Substitutions in a nanobody against a nuclear transport factor 2 family protein

The target is a nuclear transport factor 2 family protein from Alphaproteobacteria.

Target sequence: MTLGLVSLQGAGQVKLRDELMVLEKGSWDFMRNNNADGMRNFLSDDALLILGDGSRLNKREMLELMKDFVLIDIKIEPTYALRMLTADVANLIYRASYTSTLKGGKPETLSVRSSSVYVRRDGKWWSVFYQETPIK

Starting nanobody, numbered sequentially along the chain: QVQLVESGGGLVQAGGSLRLSCAASGSTGSFWLMGWYRQAPGKQRDFLAVIFEDGDTFYADSVKGRFTISRDNAKNTAYLQMNSLKVEDTAVYYCAAVPDDSVRRMYWGQGTQVTVSS

A model of the two together, with the target as the first chain:
Amino acid sequence: MTLGLVSLQGAGQVKLRDELMVLEKGSWDFMRNNNADGMRNFLSDDALLILGDGSRLNKREMLELMKDFVLIDIKIEPTYALRMLTADVANLIYRASYTSTLKGGKPETLSVRSSSVYVRRDGKWWSVFYQETPIK
Amino acid sequence: QVQLVESGGGLVQAGGSLRLSCAASGSTGSFWLMGWYRQAPGKQRDFLAVIFEDGDTFYADSVKGRFTISRDNAKNTAYLQMNSLKVEDTAVYYCAAVPDDSVRRMYWGQGTQVTVSS
């Protein structure tokens, strides 16, 4: 019997899962606040994003989109999962609903299942892939 | 620098009403969007309502029919009329605003406490 009754494997994976969700939530805050420097330091240079309408964006295109995009609301569901593909490659999967508009547009709400792939490079986790699939 | 100042929070009994105000200043132009949000302890910040410069509004489903957002463009002020308040409406209420400029950024106030007692 040890002071830590929590499995080292389970505790370590839960800790990383929650740490990556903090990064993921931070990226939604970058969207809300139009924080291009935050987003630039979050996305890898080879990042790819596939949005709910099927749009495919690289990092530069995502940073440009942020200029006209207004995130009115984002709710991330409290249950989320982490898949480790390697020690340095993690896949964070969650559900969210968000309401947004472009300049001059009407607000639209989209409910999605989101998948973010993170890669650890030189001790830092980078978001390298994001895809959202509309649900319902 | 953009500054948002909320007022009108306080203690109110369930079933009661409050009106929140948010005065925005520090922008050289207008505010394209103003809005109200809230955050209860341990929870994510919840969207409530936004109002655009042209008067169009958009509400969260949870508050439709009970809350009304309005604005006075001449004063750069937004209002949130809250009726039929419930204990679960207890939270810190935040004003948000987006200036109408080339780089849209959402600015936030410091928040005002609303406490609904049973």

All structures and binding effects here are predicted by computation, and none is measured.

Problem. Two binder substitutions come together: valine 50 to serine in CDR2 and arginine 105 to valine in CDR3. Val50 rests against target Ile72, while Arg105 grazes target Asn33 and Asn34. What is the net effect on predicted binding?

Solution. A large net loss is predicted, with no reliable placement on the target. Serine may deprive Ile72 of a nonpolar partner, though either substitution could be responsible. The starting design remains the incumbent, the best so far.

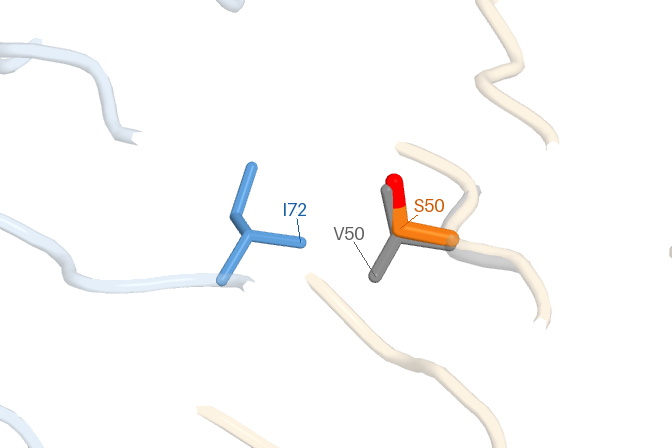
Valine 50 to serine near target Ile72, overlaid on the earlier pose, with the old side chain gray, the new one orange and target residues blue. The close-ups each come from a single predicted structure, whose polar contacts are dashed; the text counts only contacts that most of the models share.

Problem. Binder Phe58, in CDR2, lies against target Thr99 and Pro107. Is phenylalanine 58 to aspartate predicted to be better, worse or a tie?

Solution. Far worse, and the model cannot dock it convincingly. A short, charged side chain is probably a poor substitute for a ring covering proline and threonine.

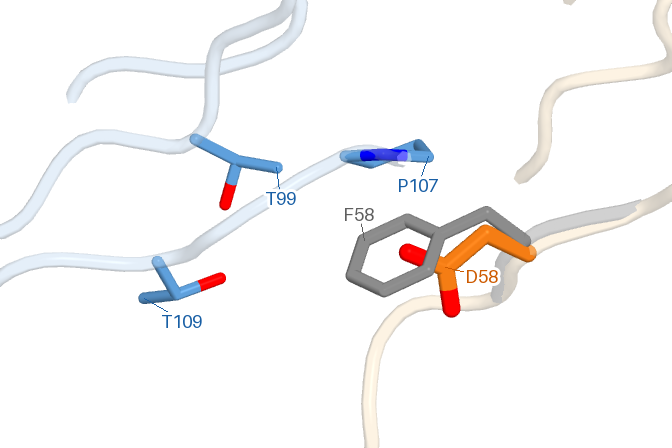
Phenylalanine 58 to aspartate, overlaid on the earlier pose beside target Thr99, Pro107 and Thr109.

Problem. Binder Leu33, in CDR1, just reaches target Val70. How does binding shift, if at all, with leucine 33 to asparagine?

Solution. Predicted binding shifts sharply downward, leaving no trustworthy complex. So slight a contact hardly explains this, but leucine may support its own loop or occupy a spot too greasy for an amide.

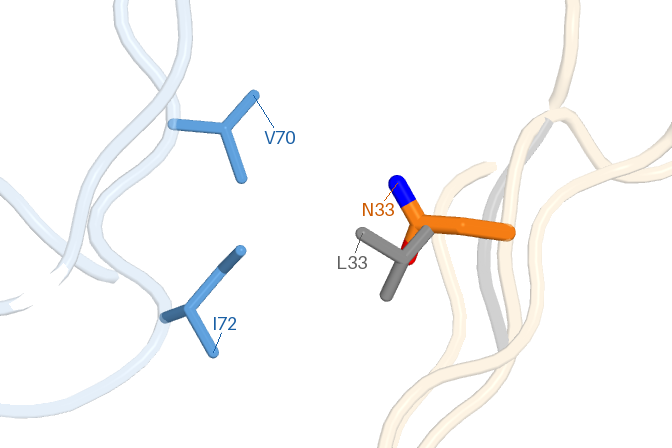
Leucine 33 to asparagine, overlaid on the earlier pose beside target Val70 and Ile72.

Problem. Binder Val103, in CDR3, brushes target Asn34. Is binding lost with valine 103 to histidine?

Solution. No, predicted binding is roughly preserved. His103 makes a backbone hydrogen bond to target Asn34, apparently worth too little to displace the incumbent.

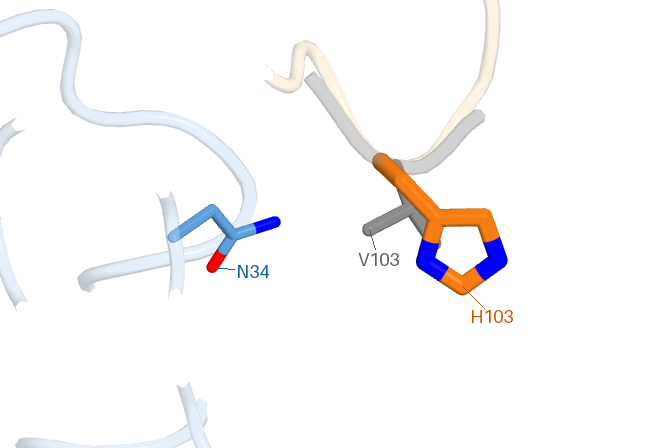
Valine 103 to histidine beside target Asn34.

Problem. Binder Leu33 still makes its faint contact with target Val70. Should leucine 33 to tyrosine be expected to boost binding?

Solution. No, expect a steep decline, with no dependable binding geometry. Since asparagine also fares badly, this position may dislike polar groups, and a rigid ring may crowd it as well.

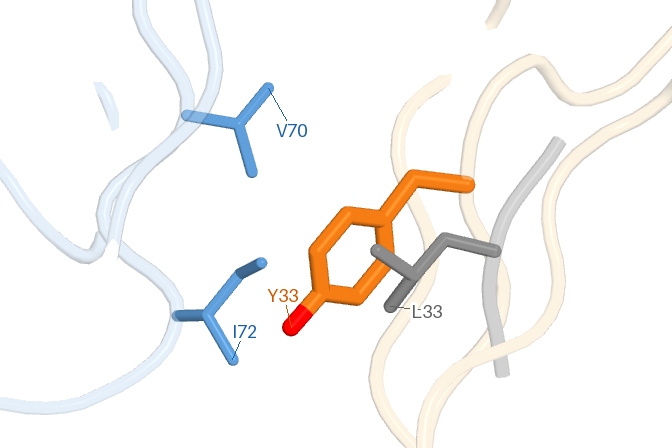
Leucine 33 to tyrosine beside target Val70 and Ile72.

Problem. In the binder's CDR3, Arg104 makes a backbone hydrogen bond to target Asn34 and leans on target Lys103, another positive residue. Binder Met106 rests on target Arg32. Would arginine 104 to isoleucine with methionine 106 to glutamine give a better binder?

Solution. No, a worse binder is predicted. Ile104 contacts target Asn34, Lys67, Asp68, Val70 and Lys103 and bonds backbone to backbone with Lys67, while Gln106 makes a backbone hydrogen bond to Asn34. Binder Asp56 also gains a salt bridge to target Lys106, and binder Asp101 a backbone hydrogen bond to target Lys103. These gains leave the decline unexplained, although the lost packing on Arg32 may contribute.

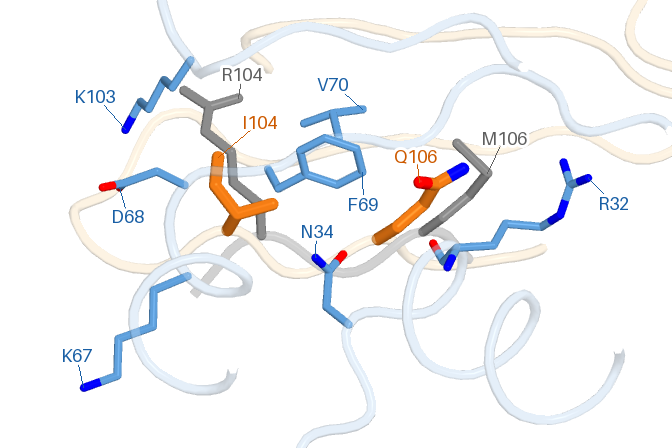
Arginine 104 to isoleucine and methionine 106 to glutamine among target Arg32, Asn34, Lys67, Val70 and Lys103.

Problem. Binder Phe58 covers target Thr99 and Pro107, and binder Arg105 skims target Asn33 and Asn34. What is the net effect of phenylalanine 58 to tyrosine with arginine 105 to aspartate?

Solution. A large net loss in predicted binding, with no credible docking. Either the added hydroxyl or the charge reversal could be the cause.

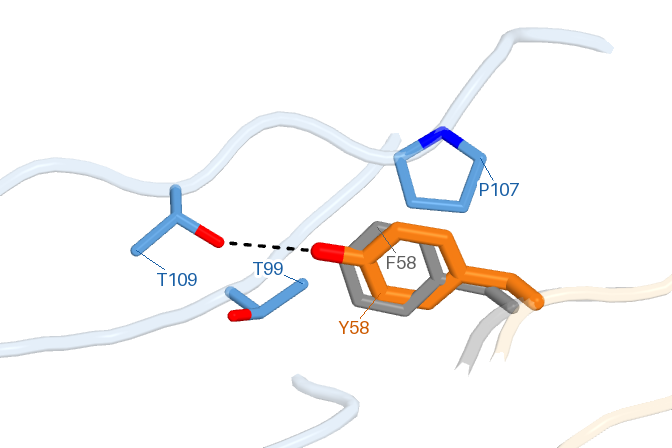
Phenylalanine 58 to tyrosine beside target Thr99, Pro107 and Thr109.

Problem. Binder Leu33 lightly meets target Val70, while binder Phe58 sits on target Thr99 and Pro107. Is leucine 33 to tryptophan with phenylalanine 58 to glutamine better, worse or a tie?

Solution. Far worse in the prediction, which settles on no clear complex. Bulk at 33 and polarity at 58 both echo earlier losses, but their shares cannot be separated.

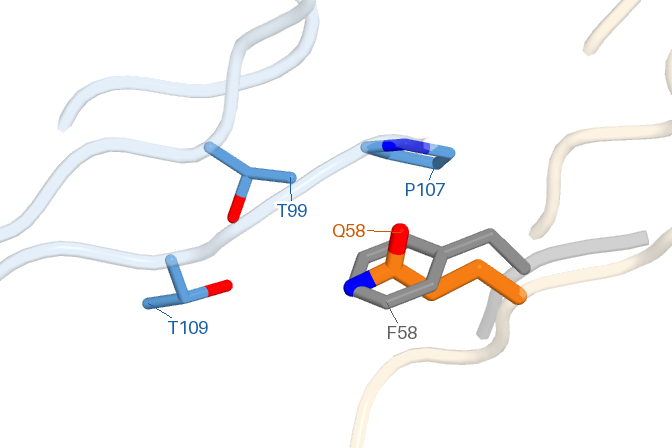
Phenylalanine 58 to glutamine beside target Thr99, Pro107 and Thr109.

Problem. Binder Phe58 contacts target Thr99 and Pro107, and binder Met106 contacts target Arg32. How does binding shift with phenylalanine 58 to asparagine and methionine 106 to tryptophan?

Solution. It shifts downward in the model. Trp106 keeps Arg32, reaches target Val70 and Ile72, and hydrogen bonds to the backbone of target Leu71. Binder Trp32 picks up target Gly104, and binder Arg104 parts from target Lys103. Asn58 scarcely reaches Thr99 and Pro107, and that lost cover may outweigh the gains.

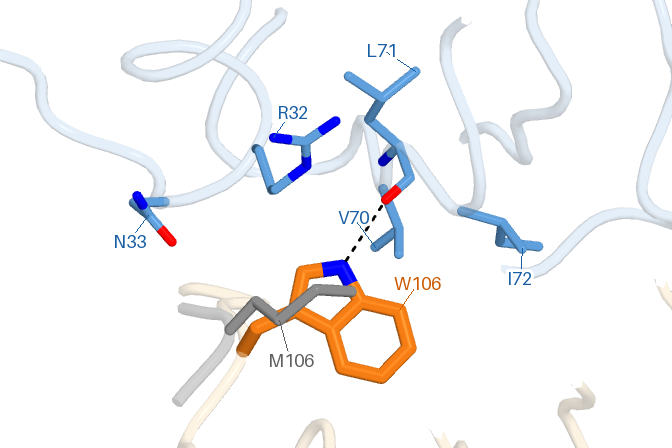
Methionine 106 to tryptophan among target Arg32, Val70, Leu71 and Ile72.

Problem. Binder Arg104 bonds through its backbone to target Asn34 and lies against target Lys103. Is binding lost with arginine 104 to leucine?

Solution. No, a gain is predicted, and this design becomes the incumbent. Leu104 keeps the Asn34 bond, adds a backbone-to-backbone hydrogen bond with target Lys67, and nestles among target Asp68, Val70 and Lys103. Binder Val103 now presses on Lys67, though binder Asp46 loses its salt bridge to target Lys75. Leucine probably relieves charge repulsion while adding nonpolar packing. The earlier isoleucine design made similar contacts, so its loss may reflect isoleucine's different branching or the accompanying Gln106.

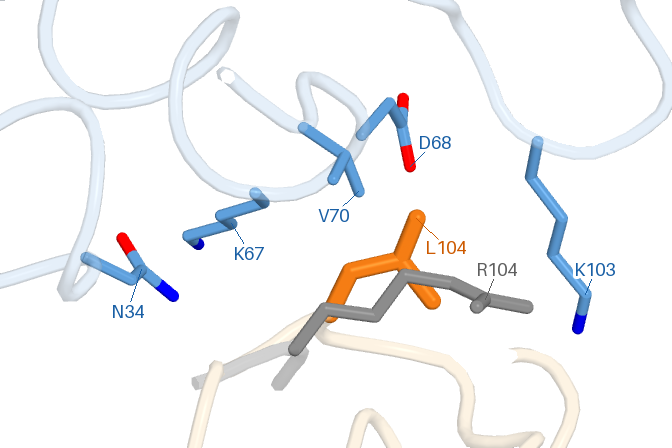
Arginine 104 to leucine among target Asn34, Lys67, Asp68, Val70 and Lys103.

Problem. The incumbent's Val103 rests on target Lys67, and its Leu104 on target Asp68, Val70 and Lys103. Should valine 103 to isoleucine with leucine 104 to arginine boost binding?

Solution. No, expect a decline. Binder Ile103 only grazes target Asn34. Arg104 still touches Val70 and Lys103 but lacks both of leucine's backbone hydrogen bonds. Renewed repulsion from Lys103 is a likely cause, though isoleucine may contribute.

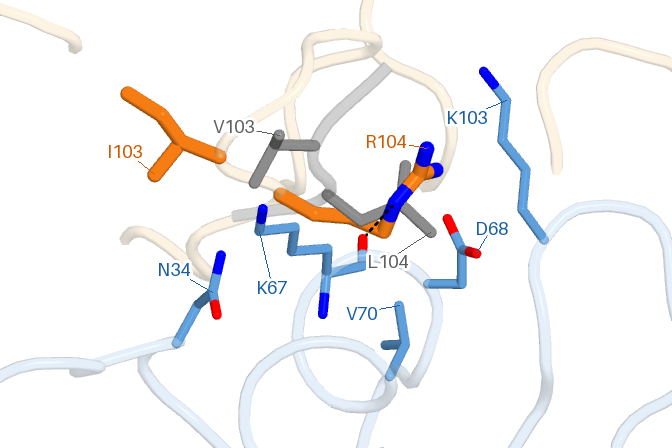
Valine 103 to isoleucine and leucine 104 to arginine among target Asn34, Lys67, Val70 and Lys103.

Problem. Binder Leu104 sits among target Asp68, Val70 and Lys103, with binder Met106 against target Arg32. Would leucine 104 to isoleucine with methionine 106 to aspartate give a better binder?

Solution. No, a much worse one is predicted, with no reliable placement. Aspartate might seem suited to arginine, but methionine's long nonpolar chain may matter more than opposite charge. Isoleucine is again a possible culprit too.

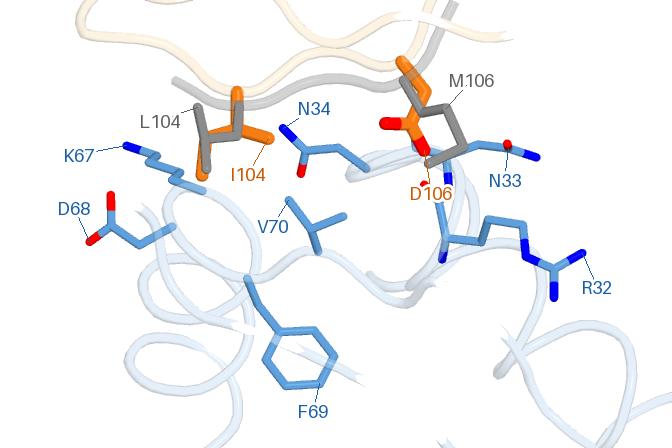
Leucine 104 to isoleucine and methionine 106 to aspartate, overlaid on the earlier pose near target Arg32, Asn34, Lys67 and Val70.

Problem. Binder Phe58 still lies across target Thr99 and Pro107. Is phenylalanine 58 to methionine better, worse or a tie?

Solution. A predicted tie, so phenylalanine stays. Met58 holds both contacts, and binder Asp46 regains its salt bridge to target Lys75. This patch seems to need a sizeable nonpolar side chain, with aromaticity optional.

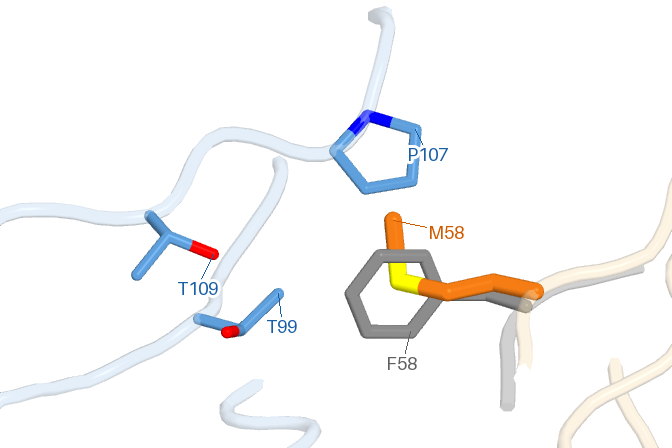
Phenylalanine 58 to methionine beside target Thr99, Pro107 and Thr109.

Problem. Binder Leu33 brushes target Val70, and Asp101, in the binder's CDR3, just meets target Lys103. How does binding shift with leucine 33 to proline and aspartate 101 to asparagine?

Solution. Predicted binding shifts far downward, and no convincing complex emerges. Proline may distort the CDR1 backbone, and asparagine removes a negative charge near the lysine. Neither effect is isolated.

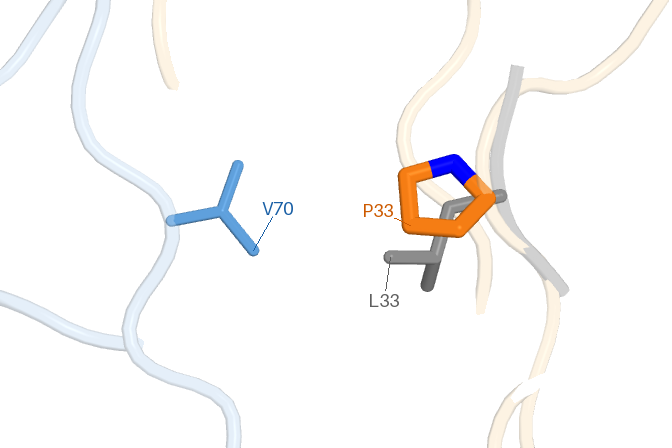
Leucine 33 to proline, overlaid on the earlier pose beside target Val70.

Problem. Binder Asp100, in CDR3, forms a salt bridge with target Lys103. Is binding lost with aspartate 100 to isoleucine?

Solution. No, it is about preserved in the model, and the incumbent stays. Ile100 finds no steady partner, and binder Met106 slips off target Arg32. The contacts do not explain the tie, though a salt bridge can be worth little when water competes for both charges.

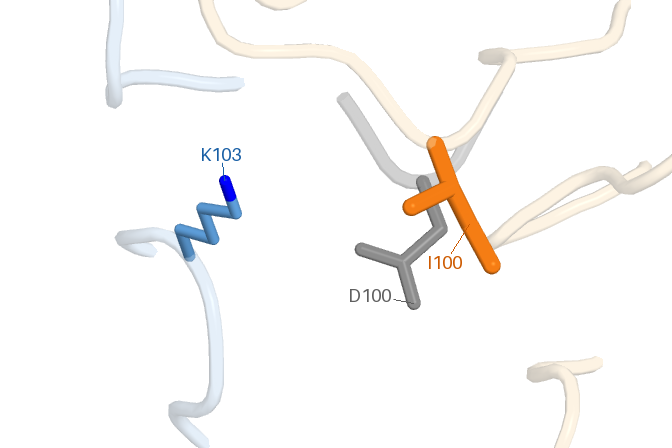
Aspartate 100 to isoleucine beside target Lys103.

Problem. Binder Asp101 makes marginal contact with target Lys103. Should aspartate 101 to lysine boost binding?

Solution. No, expect a large decline. Binder Lys101 and Trp32 meet target Gly104, but Trp32 loses target Val70 and Lys103, and binder Asp100 loses its salt bridge. A positive charge near Lys103 plausibly pushes this part of the interface out of position.

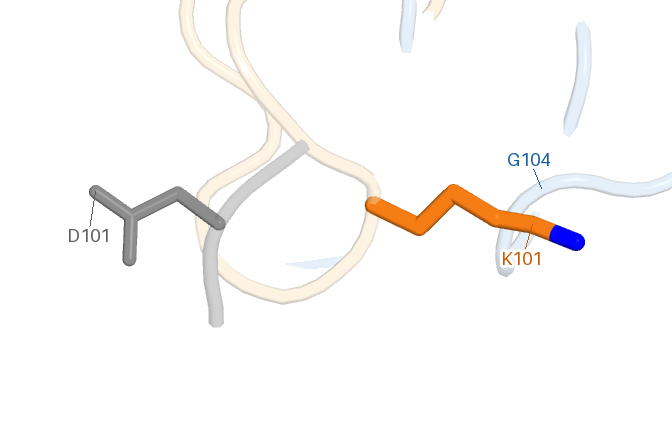
Aspartate 101 to lysine beside target Gly104, with the old binder overlaid on the new pose.

Problem. Binder Leu33 grazes target Val70, and in the incumbent Arg105 rests on target Asn34. Would leucine 33 to methionine with arginine 105 to histidine give a better binder?

Solution. Yes, a better binder is predicted, and it becomes the incumbent. Met33 fits against target Val70 and Ile72, binder Tyr37 gains packing on Ile72, and His105 only skims target Asn33 and Asn34. Flexible, nonpolar methionine plausibly fills a space that polar or rigid residues cannot use, but histidine may share the credit.

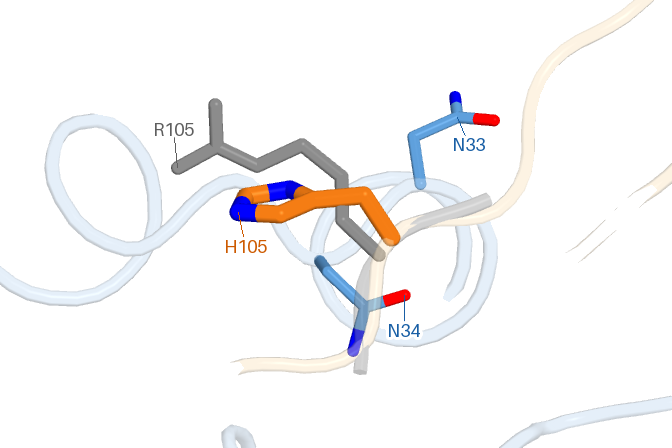
Arginine 105 to histidine beside target Asn33 and Asn34.

Problem. Binder Asp101 now makes a backbone hydrogen bond to target Lys103, and binder Val103 leans on target Lys67. What is the net effect of aspartate 101 to glutamate with valine 103 to leucine?

Solution. A net loss in predicted binding. Leu103 keeps the Lys67 contact, while Glu101 loses the hydrogen bond and hardly reaches target Lys103. The longer side chains may unsettle the loop, though neither can be blamed alone.

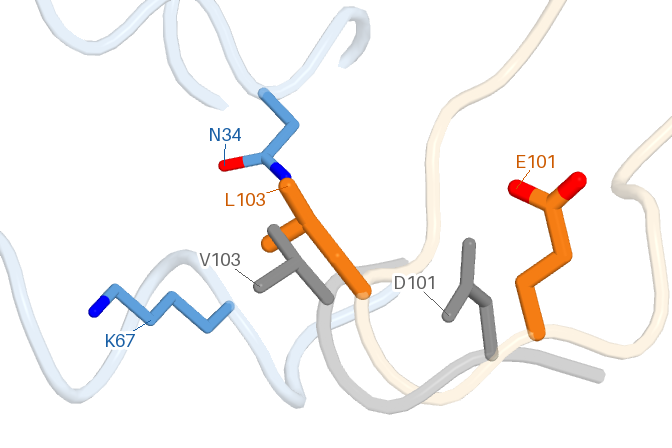
Aspartate 101 to glutamate and valine 103 to leucine near target Asn34 and Lys67.

The best design overall carries leucine 33 to methionine, arginine 104 to leucine and arginine 105 to histidine. It is predicted to bind far better than the start, with moderate confidence in the modelled interface.

Final sequence: QVQLVESGGGLVQAGGSLRLSCAASGSTGSFWMMGWYRQAPGKQRDFLAVIFEDGDTFYADSVKGRFTISRDNAKNTAYLQMNSLKVEDTAVYYCAAVPDDSVLHMYWGQGTQVTVSS

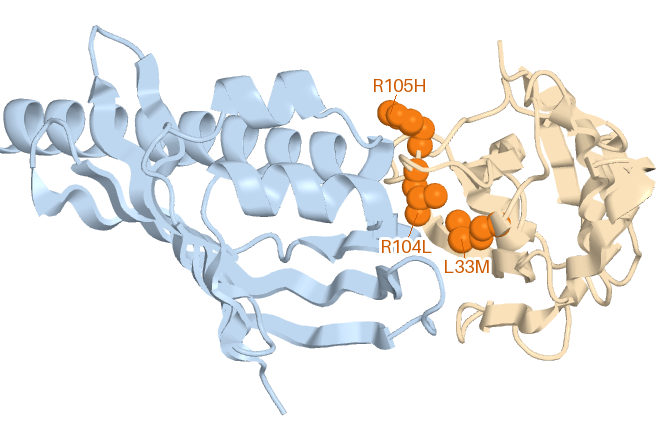
The whole final complex, with the target pale blue, the binder pale orange and the side chains that differ from the start as orange spheres.

The predictions favor nonpolar cover over target Val70 and Ile72, supplied by binder Trp32, Met33, Tyr37, Phe47, Val50 and Val98, with Tyr37 also hydrogen bonding to the Ile72 backbone. Binder Phe52 and Phe58 cover target Pro107, while binder Trp108 engages target Arg32 and Asn33. Binder position 33 does best with a flexible nonpolar chain, and position 58 with phenylalanine or methionine.

In the binder's CDR3, they favor leucine at 104, with backbone hydrogen bonds to target Asn34 and Lys67, along with aspartate at 101 and methionine at 106. Isoleucine is tolerated at 100, and histidine at 103 and 105. They disfavor positive charge at 101 or 104 near target Lys103, polar or bulky residues at 33, and polar residues at 58, although several of these warnings rest on paired substitutions. Extra contacts alone do not ensure better predicted binding.